The binding site on this target, a helical protein, is a chemical patchwork. Much of it is greasy, lined with leucine, valine, alanine and phenylalanine, but a tryptophan, a glutamine and a histidine in its midst can also form hydrogen bonds, and glutamates and arginines stand among them. A binder must bury oil against oil without leaving polar groups unsatisfied or like charges facing each other.

The target is the Transcriptional regulator LmrA/YxaF-like C-terminal domain-containing protein from Actinomycetes; the sequence shown may be one domain of it. The binder is a 78-residue minibinder whose long first helix supplies most of the interface, with a loop and a second helix supplying the rest. Structures and binding effects alike are computed, not measured: each verdict reflects how a structure prediction model rated the interface.

Target sequence: MREHLAGLPAENPVGLVDAFLATVRPVVEESAGGAGCAVAAVTVDTDSGELRTVAATAFDSWTETLADRLTAAGVGKDEAMDLATTLITLLQGAHVLCRAAGNIEPFDRMARAAAELVRSRFER
Starting binder, the first lead: MSDDDDDDDDRRRRRERRAAADLLLIALLMRLFNEFQFELAEKARQNGGRISKEELLEILKRFQDRQEEYEEAARRLD

Structure prediction before any mutation:
């Protein structure tokens, strides 16, 4: 727990995104080592409206929390929401791709591109 | 000794700790959500591509209970 807290620069967007990606990497890497793949379709015998609601609520909450951190780091509100949505989207894709590949390489490719995007927007 | 400097350092460390806790919570909750999806897919595979409403709701309840546990733990870090 404490090693995940060390050196987190909460006051600028580049530092925050670098810290986020660094925090997420070991979690995704551990997930990638799990058995199986999420490509199988699931047929539900009845309405799955509860699943959709739980999923939508979860993604909204994670995205809002990340956007709030980005706003605290100096990003304007609309841009913070756009960036948070982008990062959550990419992270969800990385979970799927890493599980399918059985290794962290898809995450590392995503993380390099995301970090560069943020640097080019907020660093001079 | 300067109390203002110590207070500023304490406030900065608290902000950083709060931010780190939020980022870690998001990472863990997204992992939990992905494991939930994998569990659904595996259950369906075992049942010929189908999952009953009862099985879906059981798995969903476990996910929601675990999510609540992580959120409570994160609040205690504040």

## Positions 20 and 22

The first mutant carries arginine in place of Ala20 and tryptophan in place of Asp22, both on the binder's first helix. Ala20 packs against target Leu5; Asp22 packs on target Thr65 and Arg69 and forms a salt bridge with Arg69. For the Arg20/Trp22 mutant, the interface with the target is predicted to bind far worse, so the starting design remains the current lead. Neither new side chain is placed reliably. A likely factor is the loss of the negative charge that pairs with Arg69.

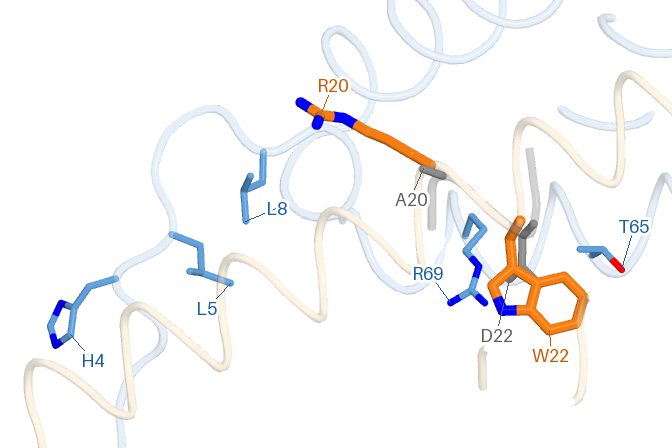
Arginine in place of Ala20 and tryptophan in place of Asp22, near target Leu5, Leu8, Thr65 and Arg69; old side chains are gray, new ones orange and target residues blue. Here and below, any dashes link polar atoms that lie close in one sampled model; the text follows the consensus of the predictions, so the two can differ.

## Positions 51 and 56

The next mutant puts valine in place of Ile51, in the binder's loop, and tyrosine in place of Leu56, on its second helix. Both old side chains pack on target Val44, and the backbone of Ile51 hydrogen-bonds to the backbones of target Thr43 and Asp45. With Val51 and Tyr56, predicted binding holds steady, and the lead stays as it was. The backbone bonds persist. Val51 loses its packing on Val44, while Tyr56 keeps that contact and adds Glu50 and Leu51, perhaps an even trade.

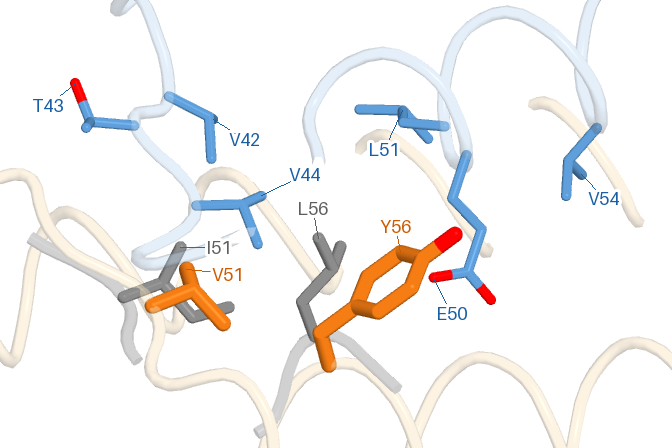
Valine in place of Ile51 and tyrosine in place of Leu56, beside target Val44, Glu50 and Leu51.

## Positions 63 and 64

Here isoleucine takes the place of Phe63 and arginine the place of Gln64, both on the second helix. Phe63 packs on target Val54, which Gln64 only grazes. The Ile63/Arg64 pair seems to diminish predicted affinity severely, and the lead is unchanged. The model finds no dependable position for either new side chain, so the contacts cannot explain the fall; losing the broad aromatic ring is one possible cause.

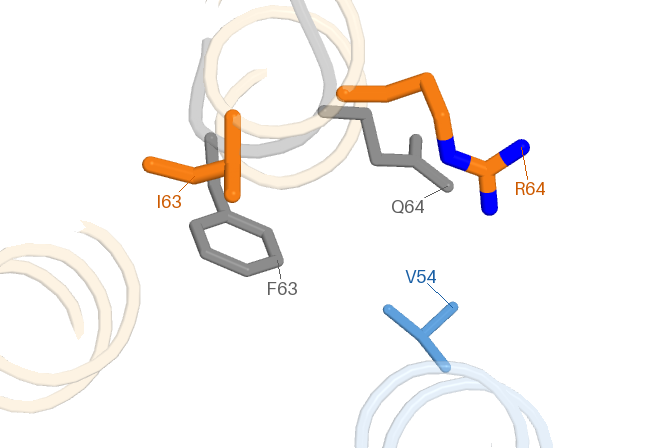
Isoleucine in place of Phe63 and arginine in place of Gln64, near target Val54.

## Positions 19 and 27

This mutant has glutamate in place of Ala19 and glutamine in place of Ala27, both on the first helix. Ala19 lies at the margin of target Leu8, Ala10 and Arg69; Ala27 packs on target Val24. Predicted engagement of the target by the Glu19/Gln27 mutant wanes, and the lead stands. Glu19 now packs on Leu16, and the Gln27 side chain hydrogen-bonds to the backbone of Thr23. Nearby, binder Ile26 loses Trp62 and Met30 loses Ile88. Larger polar groups probably suit this greasy surface poorly.

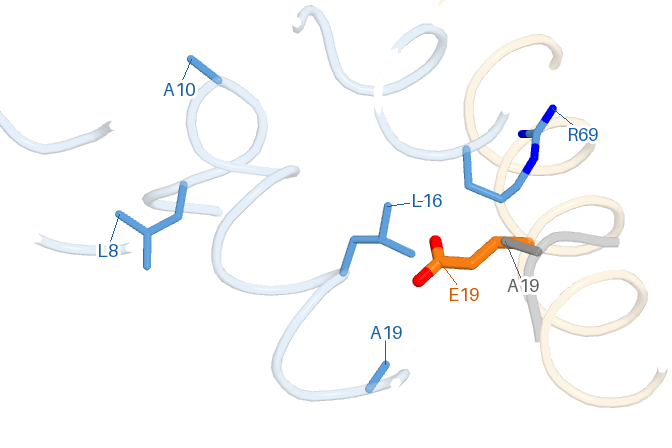
Glutamate in place of Ala19, near target Leu8, Ala10, Leu16 and Arg69.

## Positions 16 and 29

Two more first-helix mutations follow: asparagine in place of Glu16 and glutamine in place of Leu29. Glu16 has only slight contact with target Leu8 and Ala10, while Leu29 packs on target Trp62. The Asn16/Gln29 mutant is predicted to bind the target better, and it becomes the current lead. Asn16 packs on Leu8, Pro9 and Ala10, and its side chain hydrogen-bonds to the backbone of Ala10 and to Glu11. Gln29 still packs on Trp62 and now hydrogen-bonds to it. Neutral polar groups probably help by bonding without adding charge, though the two mutations are not separated.

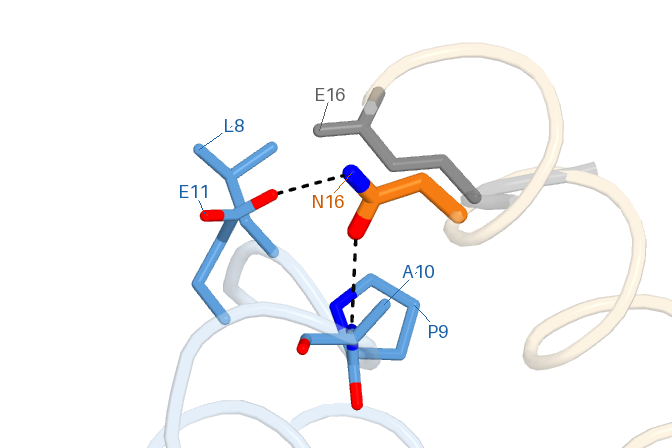
Asparagine in place of Glu16, near target Leu8, Pro9, Ala10 and Glu11.

## Positions 31 and 34

In the new lead, first-helix Arg31 packs on target Val27, Glu30, Ser31 and His95 and forms a salt bridge with Glu30. Asn34 hydrogen-bonds to target Gln92 and packs on His95. The mutant has proline in place of Arg31 and serine in place of Asn34. For this Pro31/Ser34 mutant, the interface is predicted to bind worse, and the lead is kept. Ser34 bonds to both Gln92 and His95, but Pro31 touches only Val27 and Val28. Losing the charge that pairs with Glu30 is a plausible reason.

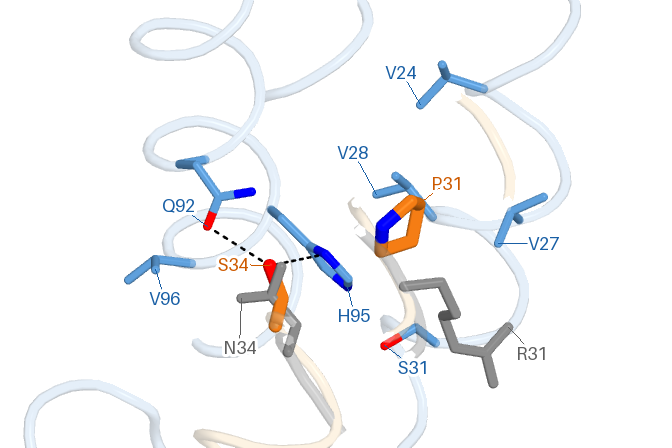
Proline in place of Arg31 and serine in place of Asn34, near target Val27, Val28, Gln92 and His95.

## Positions 28 and 60

Valine now stands in place of Leu28, on the first helix, and of Leu60, on the second. Leu28 merely brushes target Val27; Leu60 packs on target Glu50 and Val54. With both valines, predicted binding holds steady, and the lead does not change. Val28 has no lasting contact with the target, and Val60 only skims Val54. The shorter side chains stay greasy, and the interface apparently tolerates the lost reach.

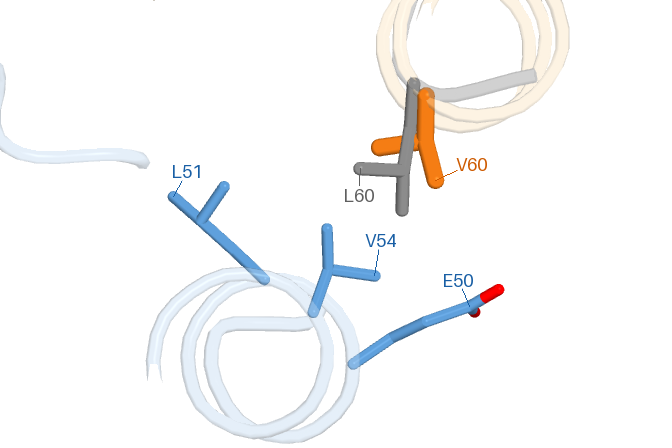
Valine in place of Leu60, near target Glu50, Leu51 and Val54.

## Positions 29 and 30

Valine in place of Gln29 is paired with histidine in place of Met30. In the lead, Gln29 packs on and hydrogen-bonds to target Trp62, while Met30 packs on target Trp62, Ile88, Leu91 and Gln92. The Val29/His30 pair seems to diminish predicted affinity greatly, and the lead survives. Val29 keeps the packing but cannot make the hydrogen bond. His30 bonds to Gln92 and His95 but loses Ile88. Putting a polar ring where a greasy chain lay is a likely cost.

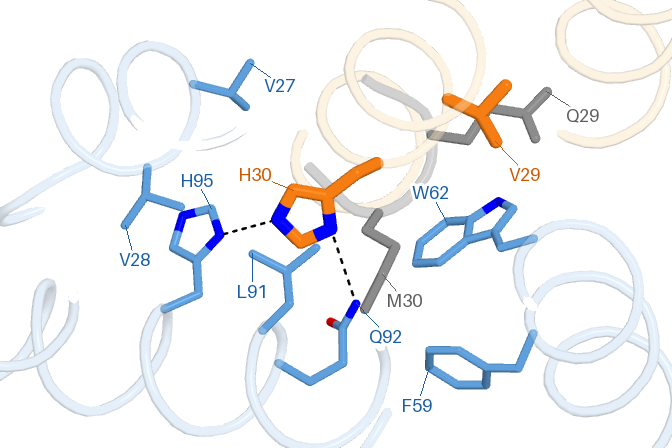
Valine in place of Gln29 and histidine in place of Met30, near target Trp62, Leu91, Gln92 and His95.

## Positions 31 and 33

Arg31 is mutated again, to asparagine, together with glutamate in place of Phe33. Arg31 pairs with target Glu30 and packs around it; Phe33 packs on target Ala55, Phe59 and Trp62. Predicted engagement of the target by the Asn31/Glu33 mutant wanes drastically, leaving the lead in place. Neither new side chain has a trustworthy position. A charged group replacing an aromatic one in a greasy pocket probably contributes, as may the lost positive charge.

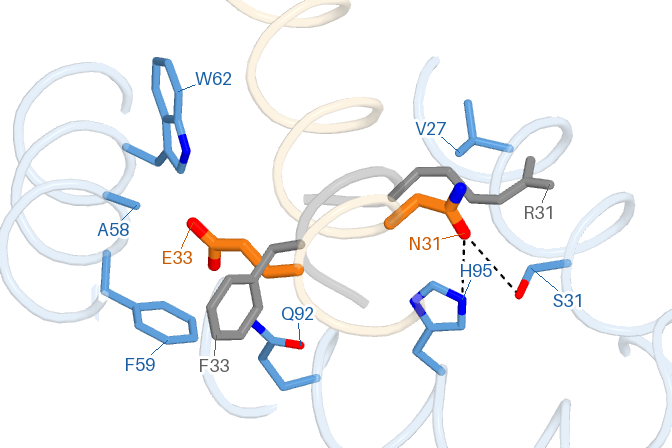
Asparagine in place of Arg31 and glutamate in place of Phe33, near target Val27, Phe59, Trp62 and His95.

## Positions 12 and 23

Further up the first helix, glutamate takes the place of Arg12 and alanine the place of Leu23. Arg12 forms a salt bridge with target Glu11; Leu23 packs on target Leu16, Ala19 and Phe20. The Glu12/Ala23 mutant is predicted to bind the target far worse, and the lead remains. Glu12 sets a like charge near Glu11, while Ala23 keeps Phe20, gains Thr23 and loses Leu16 and Ala19. Repulsion and reduced greasy contact both fit the result; their shares are unknown.

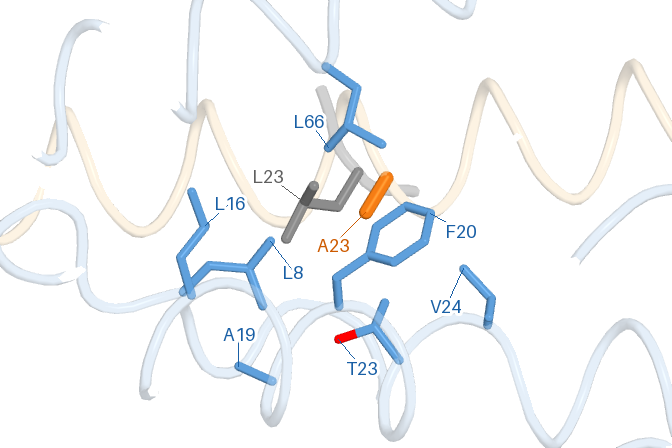
Alanine in place of Leu23, near target Leu16, Ala19, Phe20 and Thr23.

## Positions 20 and 36

Ala20 returns, now mutated to methionine, with threonine in place of Phe36, also on the first helix. In the lead, Ala20 just reaches target Pro9, and Phe36 packs on target Leu51. For the Met20/Thr36 mutant, the interface is predicted to bind better, and this mutant becomes the current lead. Met20 packs on Pro9 and Ala19, whereas Thr36 makes no stable contact. The longer greasy side chain at 20 is the likelier source of the gain, but the pair is not separated.

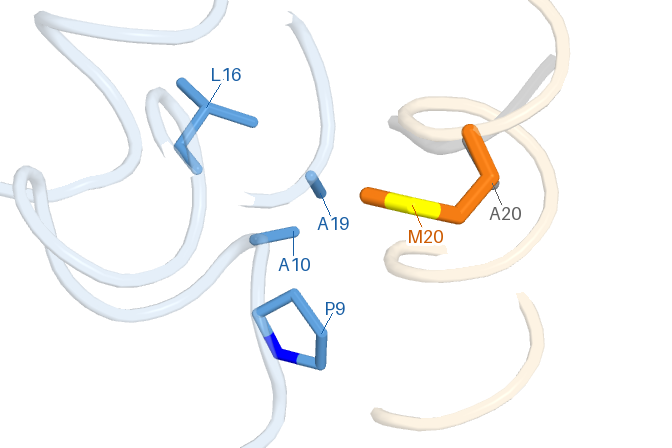
Methionine in place of Ala20, near target Pro9, Ala10, Leu16 and Ala19.

## Positions 15 and 41

The next mutant has histidine in place of Arg15 and isoleucine in place of Ala41, both on the first helix. Arg15 sits at the fringe of target Arg69, and Ala41 at that of target Ala40, Val42 and Val44. With His15 and Ile41, predicted binding holds steady, so the lead is retained. His15 still makes only fleeting contacts, and Ile41 packs on Ala40. Both positions appear peripheral.

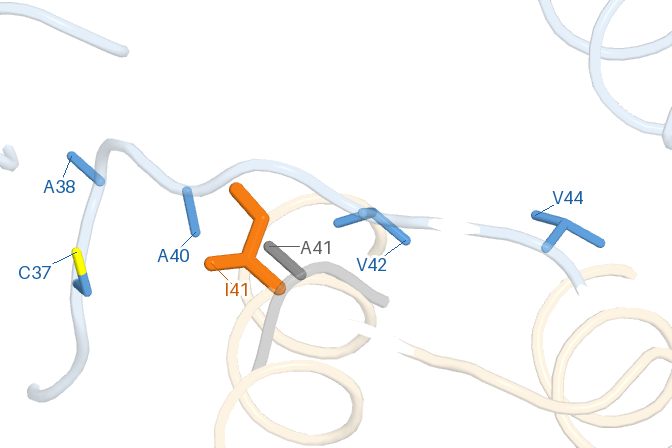
Isoleucine in place of Ala41, near target Ala40, Val42 and Val44.

## Positions 42 and 63

Serine in place of Glu42 joins glutamine in place of Phe63. Glu42, late in the first helix, has no settled contact with the target; Phe63 packs on target Val54. The Ser42/Gln63 pair seems to diminish predicted affinity, and the lead holds. Ser42 is as detached as its predecessor, while Gln63 scarcely meets Val54. Replacing a greasy ring with a polar chain is the likelier reason.

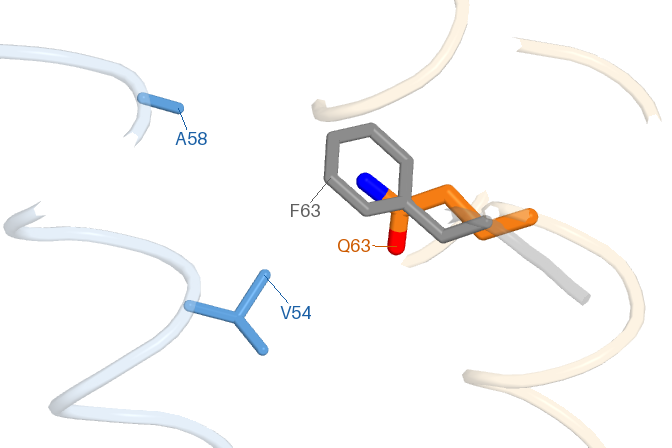
Glutamine in place of Phe63, near target Val54 and Ala58.

## Positions 42 and 57

Glu42 now becomes arginine, and glutamate stands in place of Leu57 on the second helix. Glu42 is free of the target, and Leu57 packs on target Glu50. Predicted engagement of the target by the Arg42/Glu57 mutant persists unchanged, and so does the lead. Arg42 also stays clear. Glu57 brings a like charge near Glu50, and binder Lys53 loses its salt bridge there. These contacts would suggest a penalty, so they do not explain the result.

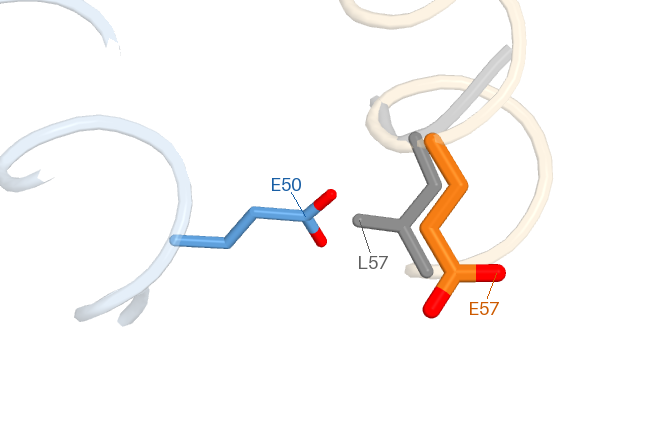
Glutamate in place of Leu57, near target Glu50.

## Positions 15 and 64

Leucine in place of Arg15 is combined with arginine in place of Gln64. Arg15 and Gln64 lie at the edges of target Arg69 and Val54, respectively. The Leu15/Arg64 mutant is predicted to bind the target about as well, and the lead stays. Both replacements touch the same residues just as lightly, which probably explains the indifference. Since Arg64 is tolerated here, isoleucine at 63 becomes the likelier fault in the earlier Ile63/Arg64 mutant, although the lead was different then.

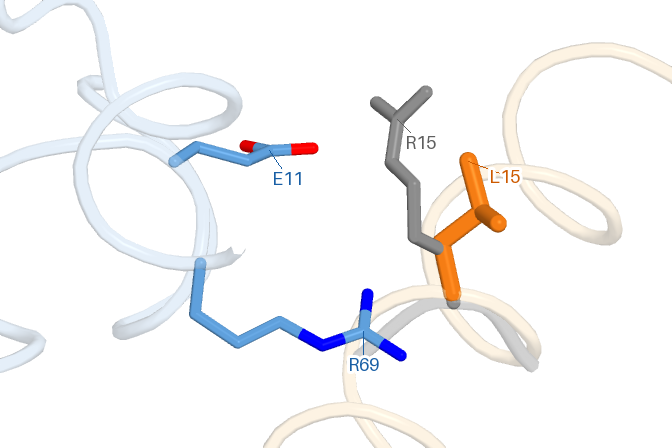
Leucine in place of Arg15, near target Glu11 and Arg69.

## Positions 29 and 60

Arginine now replaces Gln29, and isoleucine replaces Leu60. Gln29 packs on and hydrogen-bonds to target Trp62; Leu60 packs on target Glu50, Leu51 and Val54. For the Arg29/Ile60 mutant, the interface is predicted to bind worse, and the lead is kept. Arg29 still packs on Trp62 but hydrogen-bonds to Ser61 instead, and Ile60 loses Val54. The lost bond to Trp62 may matter, though the mutations came together.

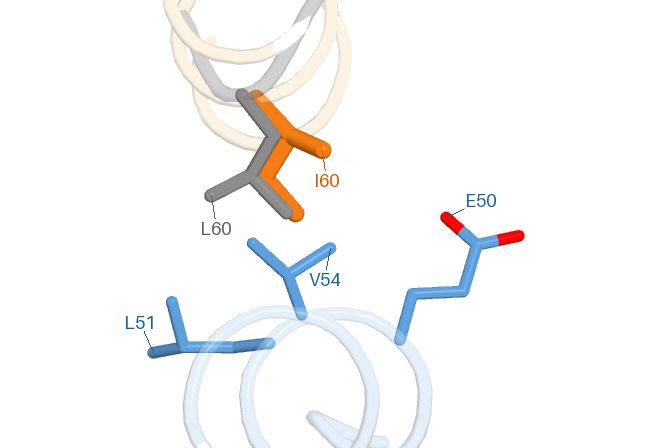
Isoleucine in place of Leu60, near target Glu50, Leu51 and Val54.

## Positions 30 and 31

Leucine takes the place of both Met30 and Arg31. Met30 packs on target Trp62, Ile88, Leu91 and Gln92; Arg31 packs on target Val27, Glu30 and His95 and forms a salt bridge with Glu30. With the two leucines, predicted binding weakens sharply, and the lead is unchanged. Leu30 keeps every old contact and adds Phe59. Leu31 gains greasy neighbors, Val28 and Leu91, but cannot pair with Glu30, and that lost charge is the likelier cause.

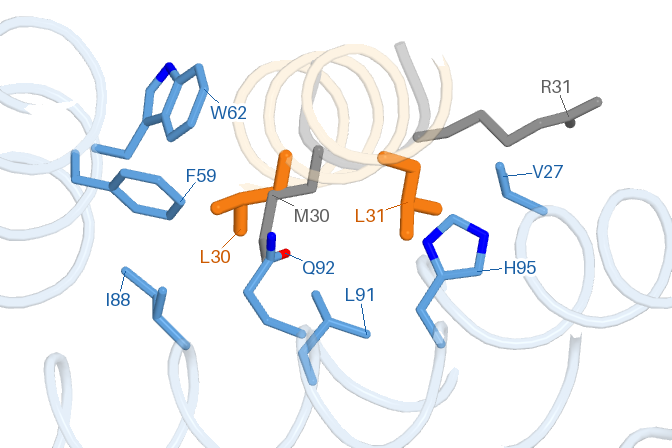
Leucine in place of Met30 and of Arg31, near target Val27, Trp62, Ile88, Leu91 and His95.

## Positions 38 and 53

Alanine in place of Phe38, on the first helix, comes with arginine in place of Lys53, on the second. Phe38 packs on target Ala41 and Arg99; Lys53 forms a salt bridge with target Glu50. The Ala38/Arg53 pair seems to leave predicted affinity intact, and the lead remains. Ala38 has no firm contact, while Arg53 keeps the salt bridge and packs on Thr46. Preserved charge probably explains why position 53 accepts the change.

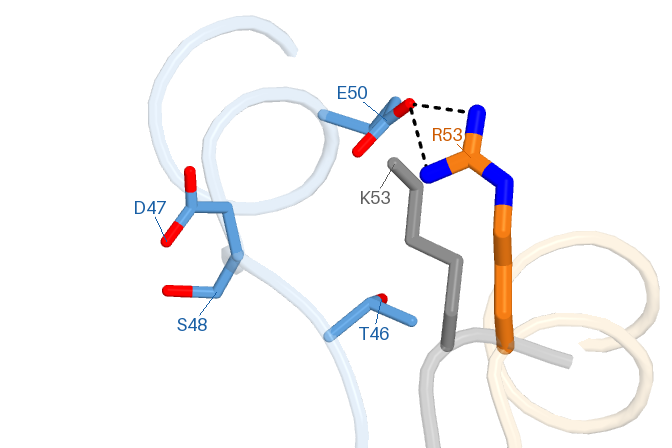
Arginine in place of Lys53, near target Thr46 and Glu50.

## Positions 15 and 27

Glutamate in place of Arg15 accompanies leucine in place of Ala27. Arg15 lightly touches target Arg69, and Ala27 packs on target Val24. Predicted engagement of the target by the Glu15/Leu27 mutant wanes, and the lead is not replaced. Glu15 is as marginal as Arg15. Leu27 reaches Thr23, Val24 and Val27, yet binder Arg31 loses its packing on Glu30 and His95. The larger side chain may crowd its neighbors.

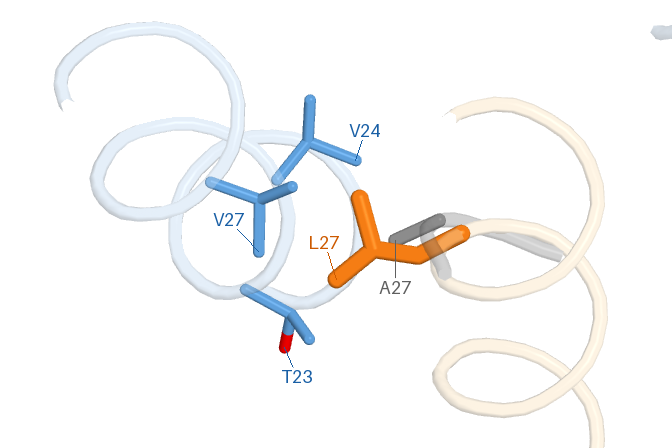
Leucine in place of Ala27, near target Thr23, Val24 and Val27.

## The overall best

The best design is the Met20/Thr36 mutant, which also carries Asn16 and Gln29. It is predicted to bind far better than the starting design.

Final binder sequence: MSDDDDDDDDRRRRRNRRAMADLLLIALQMRLFNETQFELAEKARQNGGRISKEELLEILKRFQDRQEEYEEAARRLD

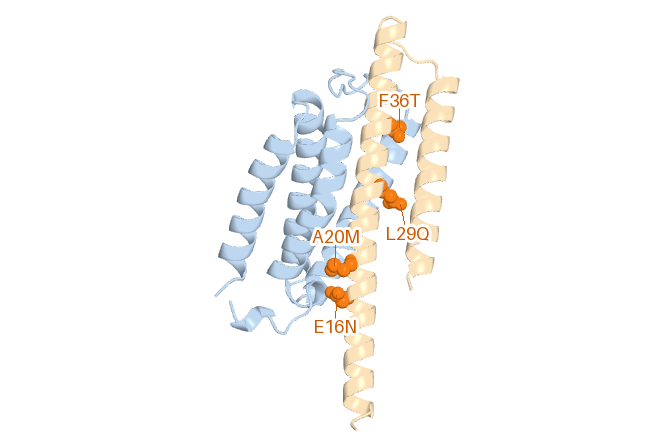
The whole final complex, with the target pale blue, the binder pale orange and the side chains that differ from the start shown as orange spheres.

## What this target wants from a binder

The predictions favor a first helix that is greasy at its core. Leu23, Met30 and Phe33 of the binder cover target Phe20, Trp62 and Leu91 and their neighbors, and polar or shortened replacements appear only in mutants that fare far worse. Leucine at 30 keeps the contacts, but its effect was never isolated. A long greasy side chain at 20 looks favorable, while 27 seems best left small.

Charge needs a partner. Binder Arg12, Asp22 and Arg31 pair with target Glu11, Arg69 and Glu30, and every mutant that loses one of these pairings is predicted to be weaker, always alongside a second mutation. Position 29 favors a neutral side chain that both packs on and hydrogen-bonds to Trp62, as glutamine does; asparagine at 16 works in a similar way near Ala10 and Glu11.

On the second helix, an aromatic ring at 63 is favored against Val54, while 60 accepts valine. Positions 15, 41, 42 and 64 lie at the margins and have little predicted influence. The main things to avoid are charge in the greasy core, bulk at 27 and the loss of an established salt bridge. The tolerated glutamate at 57 is a reminder that contacts alone do not settle every case.